Side-chain substitutions in a nanobody directed at HPr

Target, the phosphocarrier protein HPr from Carboxydocella: MVQQTAAVKNPTGLHARPAALLIQAASRFKADIRLAKGEKEVDARSLMGILTLTARPGDILTVKASGEDAAQAVATITTLVQSPLDEM

Starting nanobody (VHH, 123 residues): QVQLVESGGGLVQAGGSLRLSCTASGRTSSIVSMAWFRQAPGKERDRVSAIFIVINYTWYHDSVKGRFTISRDNAKNTVYLQMNSLKPEDTAVYYCAAIAASPNIPGGPVEYWGQGTQVTVSS

Predicted starting complex, target first:
Amino acid sequence: MVQQTAAVKNPTGLHARPAALLIQAASRFKADIRLAKGEKEVDARSLMGILTLTARPGDILTVKASGEDAAQAVATITTLVQSPLDEM
Amino acid sequence: QVQLVESGGGLVQAGGSLRLSCTASGRTSSIVSMAWFRQAPGKERDRVSAIFIVINYTWYHDSVKGRFTISRDNAKNTVYLQMNSLKPEDTAVYYCAAIAASPNIPGGPVEYWGQGTQVTVSS
């Protein structure tokens, strides 16, 4: 298991559009990828899961992954969370 | 480790174009994103554009949208920044940066930086 914290930098939080990018990225890996905020933990491939985190700018998420490509998965997802993706 | 070498800077008249290149070497398979930053004298270093390799997603700062294009040649481990319609305000040292997966040890993704290349846009 590999994990890393990441601060949400998207100025509007993880609404549907940034969530879709996270899912697209997570789907490229074999690893099981989870996102956590506090005690809530959700599948990184689940749109409804990610939206239920209600992640807002400045919130700290934990990105967890296990499997063959877990290090690459964690690096990719943490970088996306910490990026201003809203203007895509 | 990852090493980054920028090239393509120079002096150009306003309205002109330049293409910057950044070639990565070393543990390039660990790279998840590459970006261009710029720093004008007396100012902080600002992110200009980025590319996320796995999903081939590109991002641009509002000040350069429609004028700059980031692209990648995967076979050469090279990213490019095509800068069109250059303005004097674009004058800065441009830095290439790469974000790479860290080992399984504490600490997040690792940042690597090039040495920078000067771009000067004269009016």

The site lay mainly on the helices of HPr that carry Leu21, Gln24, Ala25 and Arg28 on one side and Gln72, Ala75, Thr76, Thr79 and Leu80 on the other, and it extended to the loop around Pro84. In the starting complex, the nanobody's CDR1 rested near the target's Gln72, Ala75 and Thr76. CDR2 spread its hydrophobic and aromatic side chains from the target's Leu21 and Arg28 across to Leu80 and Pro84, while CDR3 met Gln72, Ala75 and Thr79. Residues are numbered sequentially along each chain, without an antibody numbering scheme.

All structures and binding outcomes described here came from computation and were not measured. Each trial made one or two substitutions in the template, meaning the best design up to that point, and was compared with it.

Trial 1. S33G, in CDR1, brought a large predicted loss of binding. Ser33 had only grazed the target's Thr79, yet with glycine in its place the nanobody could not be positioned reliably on HPr. So faint a contact hardly accounted for the result. Glycine allows a backbone more freedom, and the serine may have helped to hold the loop in shape.

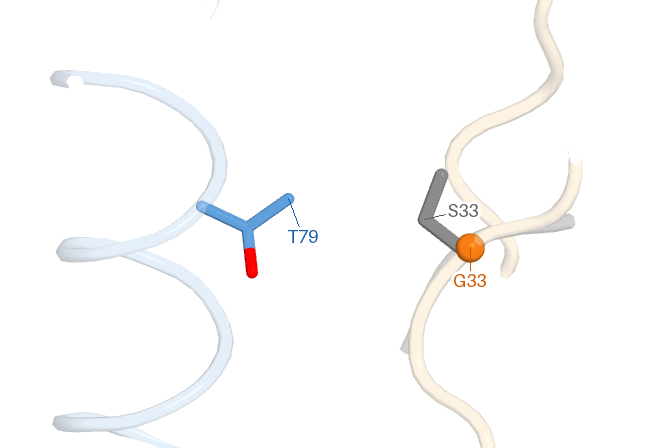
S33G beside the target's Thr79, with the old side chain in gray, the new one in orange and target residues in blue. Each close-up shows one of several predicted models, with close polar atoms joined by dashes; the text follows the consensus of the predictions, so the two can differ.

Trial 2. With S102L, in CDR3, the design came out behind in the prediction. Neither the serine nor the leucine kept up a contact with HPr, so the interface offered no direct explanation. A nonpolar side chain generally pays its way by being buried, and this one found no target surface to cover.

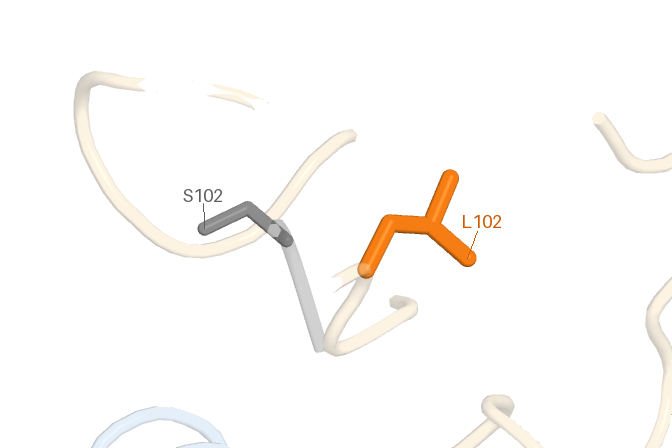
S102L, with no target residue near enough to be drawn.

Trial 3. The CDR3 pair A101F and N104D was predicted to impair binding. Ala101 had rested against the target's Gln72, and the phenylalanine spread further along that helix to Ala71 and Ala75. Position 104 stayed clear of HPr as either asparagine or aspartate. Elsewhere, the nanobody's Lys65 gained a hydrogen bond to the backbone of the target's Glu87. The added contacts brought no net benefit, but the cost could not be divided between the bulky ring and the new negative charge.

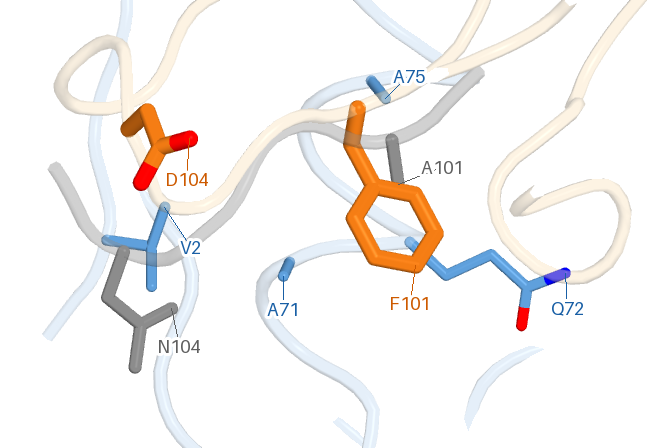
A101F and N104D, shown with the target's Val2, Ala71, Gln72 and Ala75.

Trial 4. S102F gave a predicted loss. Where the serine had made no lasting contact, the ring just brushed the target's Ala71, and the nanobody's Val32 lost its contact with Thr76 of HPr. Leucine and phenylalanine had now both fallen behind serine, which suggested that this position was too far from the target to make use of a large hydrophobic group. The starting design remained the template.

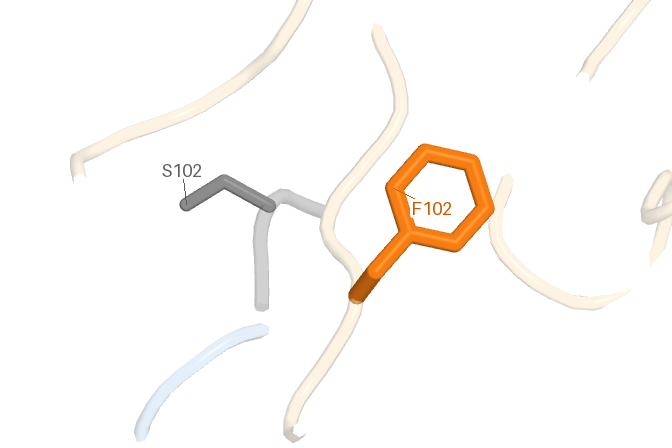
S102F, with the old nanobody laid onto the new pose and no target residue close enough to appear.

Trial 5. A101T and G108S, both in CDR3, together produced a large predicted gain. Thr101 kept the alanine's contact with the target's Gln72 and added Ala75. Ser108, like the glycine before it, lay only at the fringe of the target's Gln4, on a strand beside the helices. In CDR1, Ile31 gained a backbone hydrogen bond to the target's Gln72. This trial alone could not show which substitution was responsible, and both were carried forward in the new template.

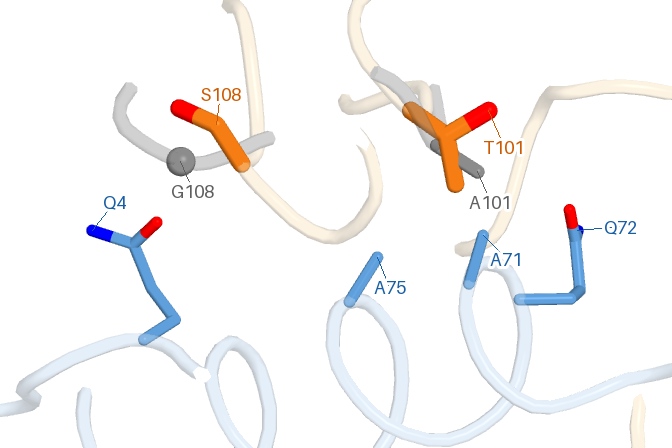
A101T and G108S, shown with the target's Gln4, Ala71, Gln72 and Ala75.

Trial 6. Combining S33T in CDR1 with Y57N in CDR2 left the design far behind in the prediction. The nanobody settled differently on HPr, so that position 33 exchanged its light touch on the target's Thr79 for contact with Met88. Asn57 retained the tyrosine's contact with the target's Leu21 and formed a hydrogen bond to the backbone of Met88. The nanobody's Arg47 gained a salt bridge to the target's Glu87, and its Phe52 moved from Ser83 to Leu21 and Met88. Meanwhile CDR1 lost the Ile31 hydrogen bond and the contact of Val32 with the target's Ala75. The new interactions apparently did not make up for the displacement, and either substitution could have caused it.

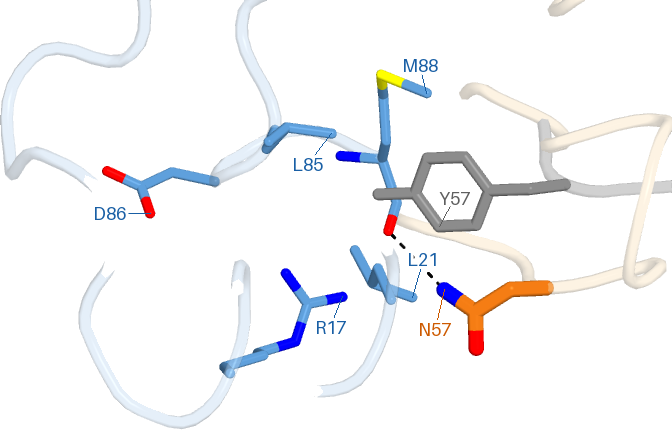
Y57N among the target's Arg17, Leu21, Leu85, Asp86 and Met88.

Trial 7. I99T with P106Y, both in CDR3, was predicted to impair binding severely. Ile99 had lain against the target's Thr79, which the shorter, more polar threonine scarcely reached. Pro106 had sat against the target's Val2, whereas the tyrosine only skimmed Met1 and Val2. The nanobody's Pro109 picked up the target's Ala75, but Ile31, Val32 and Phe52 lost their links to Gln72, Thr79 and Ser83, respectively. Two close nonpolar contacts had loosened at once, and their shares in the loss could not be separated.

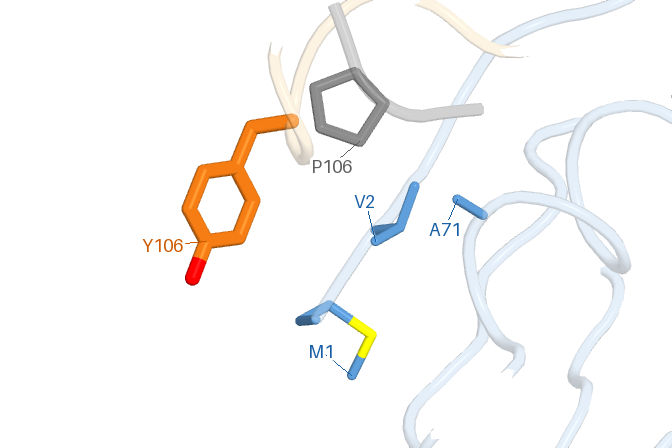
P106Y near the target's Met1, Val2 and Ala71.

Trial 8. S108V, in CDR3, left predicted binding essentially unchanged. Valine made the same marginal contact with the target's Gln4 as serine had. Small changes elsewhere ran in both directions: the nanobody's Arg47 and Val54 reached the target's Pro84 and Thr76, while Ile31 and Pro109 let go of Gln72 and Gln4. The serine hydroxyl thus seemed dispensable, although the template kept it.

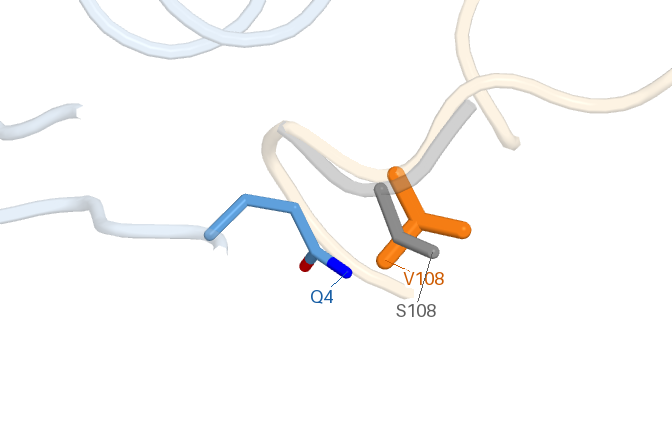
S108V next to the target's Gln4.

Trial 9. P106F, made alone in CDR3, led to a large predicted loss. The proline's contact with the target's Val2 gave way to glancing encounters with Met1 and Gln4. The nanobody's Thr101 and Pro109 gained the target's Ala71 and Ala75, but Ile31, Val32 and Phe52 lost the same contacts as in trial 7. An aromatic ring at position 106 was therefore enough to disturb all three loops in the model. Proline restricts its own backbone, and it probably both shaped CDR3 and presented a compact surface to the target's Val2.

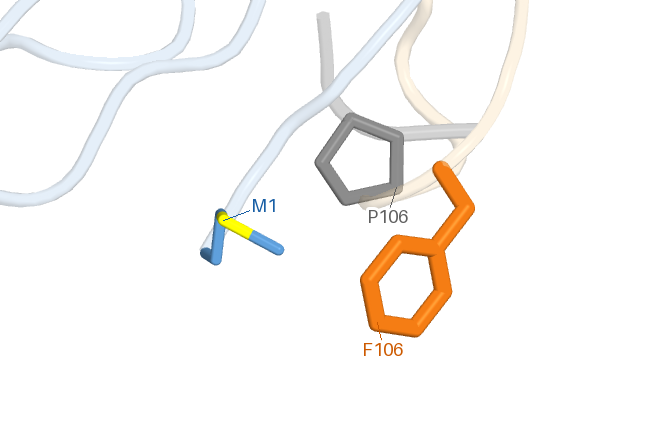
P106F near the target's Met1, with the old nanobody laid onto the new pose.

Trial 10. The prediction for V32N, in CDR1, was about level with the template. Val32 had covered the target's Ala75, Thr76 and Thr79. Asparagine gave up Ala75, kept both threonines and formed a hydrogen bond to Thr79. The nanobody's Val54, Tyr57 and Thr101 each extended their contacts, while the Ile31 hydrogen bond disappeared. Threonine offers both a methyl and a hydroxyl group, which may be why this patch accepted a nonpolar or a polar partner of similar size. Valine was retained.

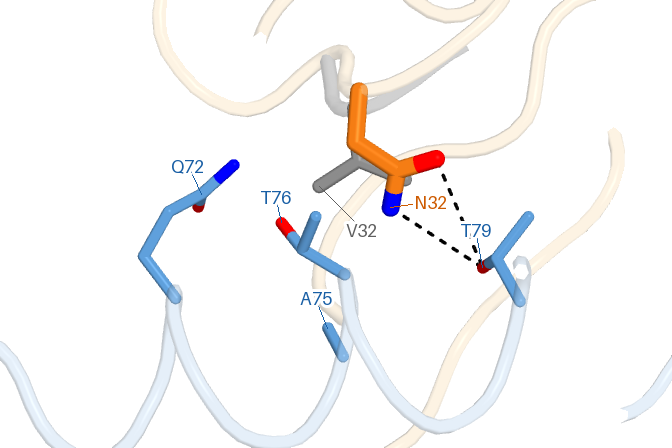
V32N against the target's Gln72, Ala75, Thr76 and Thr79.

Trial 11. The adjacent CDR3 substitutions G107V and S108T came out well behind in the prediction, by a large margin. Gly107 had lain lightly against the target's Val2, Gln4, Ala71, Val74 and Ala75. Valine made firmer contact with Val2, Ala71 and Val74, and Thr108 formed a hydrogen bond to Gln4. Other contacts were gained too, but the nanobody's Pro106, Val32 and Ile31 lost the target's Val2, Ala75 and Gln72, respectively. Since position 108 had tolerated valine, which resembles threonine in shape, crowding at position 107 was the likelier cause, though it was not tested alone.

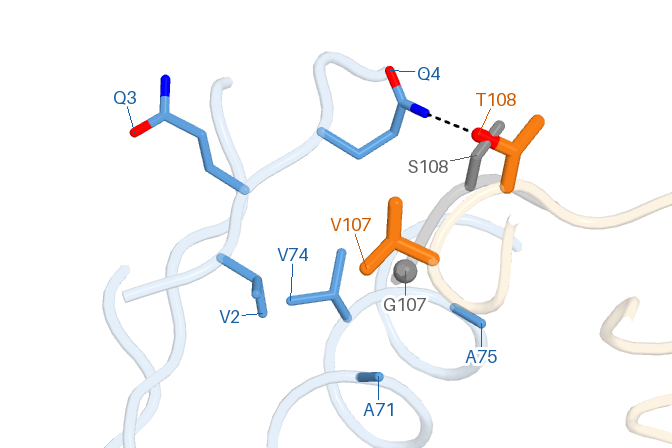
G107V and S108T, shown with the target's Val2, Gln3, Gln4, Ala71, Val74 and Ala75.

Trial 12. A large predicted loss followed I55Q, in CDR2. Ile55 had nestled among the target's Gln24, Ala25 and Leu80, bridging the helices, and the glutamine variant yielded no dependable model of the complex. The branched hydrocarbon probably served as an anchor in this largely nonpolar spot, where an amide would have had to shed water with little in return.

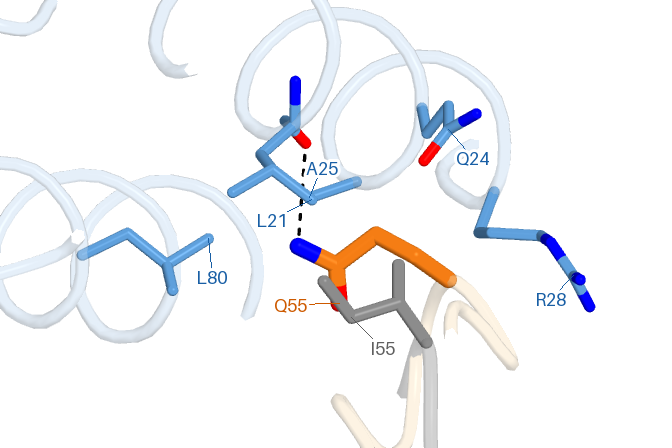
I55Q among the target's Leu21, Gln24, Ala25, Arg28 and Leu80.

Trial 13. I99L, in CDR3, was predicted to impair binding greatly. Leucine failed to hold the isoleucine's contact with the target's Thr79, and the nanobody moved on the surface. Its Val32 left the target's Ala75 and Thr76, the Ile31 hydrogen bond broke, and its Arg72 came close to the target's Arg28, another positive charge. New links from Phe52 to the target's Met88 and from Ser102 to Ser83 did not compensate. Leucine and isoleucine differ only in where they branch, so exact shape appeared to matter here. Threonine, tried in trial 7, shared the isoleucine's branching but lacked its reach.

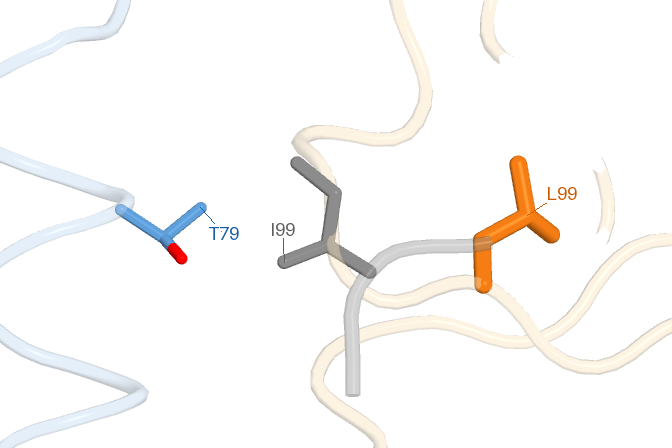
I99L beside the target's Thr79.

Trial 14. T101A, which restored the original CDR3 residue, came out ahead in the prediction. Alanine kept the contact with the target's Gln72 and gave up Ala75. The Ile31 hydrogen bond and the contact of the nanobody's Pro109 with the target's Gln4 were also lost, so neither was essential. This design became the template, and because it differed from the start only by G108S, it assigned the gain of trial 5 to that substitution. The faint contact at position 108 did not explain the benefit, but replacing glycine may have steadied the loop, which would also fit the tolerance of valine.

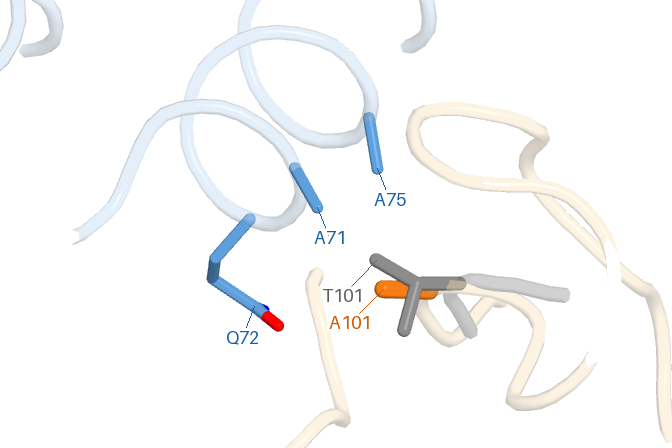
T101A, shown with the target's Ala71, Gln72 and Ala75.

Trial 15. Y57R, in CDR2, was predicted to improve binding. Tyrosine had lain against the target's Leu21 and Leu85. Arginine kept Leu21, exchanged Leu85 for Met88 and formed a hydrogen bond to the Met88 backbone, despite approaching the positive charge of the target's Arg17. The nanobody's Ile55 gained a backbone hydrogen bond to the target's Gln24 while leaving Leu21, Trp59 gained a hydrogen bond to Glu87, and Phe52 left Leu85. Asn57 had also bonded to Met88 in trial 6, so that bond alone was no guarantee. Arginine's long stem and polar tip may have served both the leucine and the end of the target chain. The substitution entered the template.

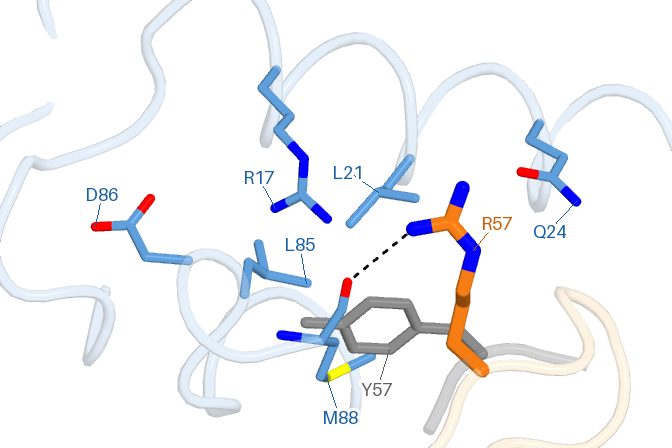
Y57R among the target's Arg17, Leu21, Gln24, Leu85, Asp86 and Met88.

Trial 16. I55E, in CDR2, resulted in a large predicted loss. Isoleucine had contacted the target's Gln24, Ala25 and Leu80, with its backbone bonded to Gln24, but no trustworthy placement emerged for the glutamate variant. The target's nearby Arg28 evidently did not rescue an acidic residue. Together with the glutamine result, this pointed to a need for nonpolar bulk at position 55.

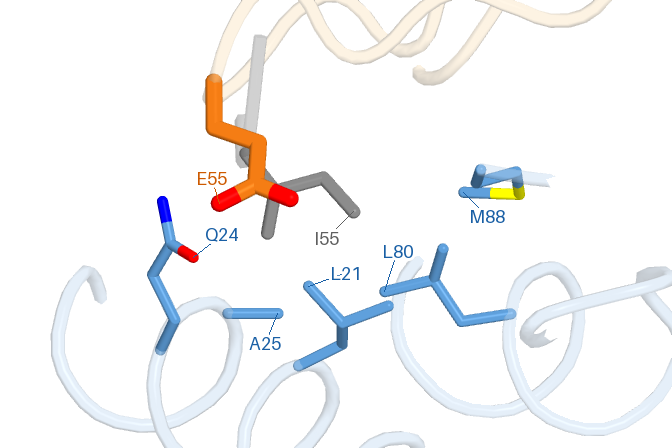
I55E laid onto the earlier design's pose, with the target's Leu21, Gln24, Ala25, Leu80 and Met88.

The best design was that of trial 15, carrying Y57R and G108S. It came out far ahead of the starting nanobody in the prediction, and its interface was modeled with confidence.

Final nanobody: QVQLVESGGGLVQAGGSLRLSCTASGRTSSIVSMAWFRQAPGKERDRVSAIFIVINRTWYHDSVKGRFTISRDNAKNTVYLQMNSLKPEDTAVYYCAAIAASPNIPGSPVEYWGQGTQVTVSS

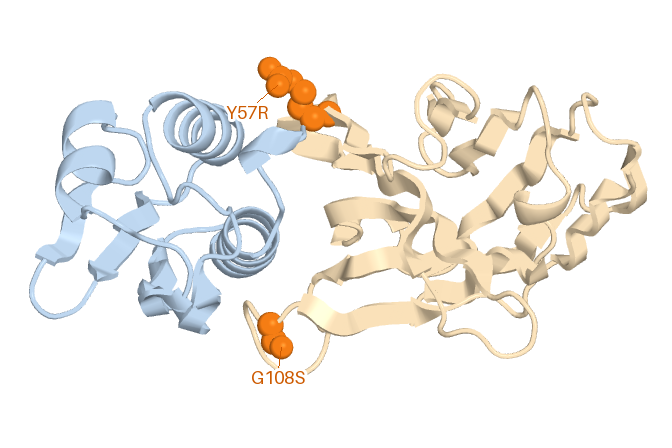
The whole final complex, with the target in pale blue, the nanobody in pale orange and the side chains that differ from the start as orange spheres.

For this face of HPr, the predictions favored closely fitted nonpolar residues at the main contacts: the nanobody's Ile55 against the target's Gln24, Ala25 and Leu80, Ile99 against Thr79, and Pro106 against Val2. The nanobody's Phe52, Val54 and Trp59 completed the interface, although they were never varied. Position 32 accepted valine or asparagine over the target's threonines, and arginine was preferred at position 57, reaching from the target's Leu21 to Met88. In CDR3, the predictions favored alanine at 101, serine at 102 and serine or valine at 108. They also supported, less directly, keeping Gly107, whose backbone bonded to that of the target's Ala75 in the final model.

The changes to avoid, on these predictions, were glutamine or glutamate at 55, a different shape at 99, aromatic rings at 106, large hydrophobic groups at 102 and glycine at 33. Added contacts were a poor guide in themselves, since several variants gained them and still fell behind in predicted binding.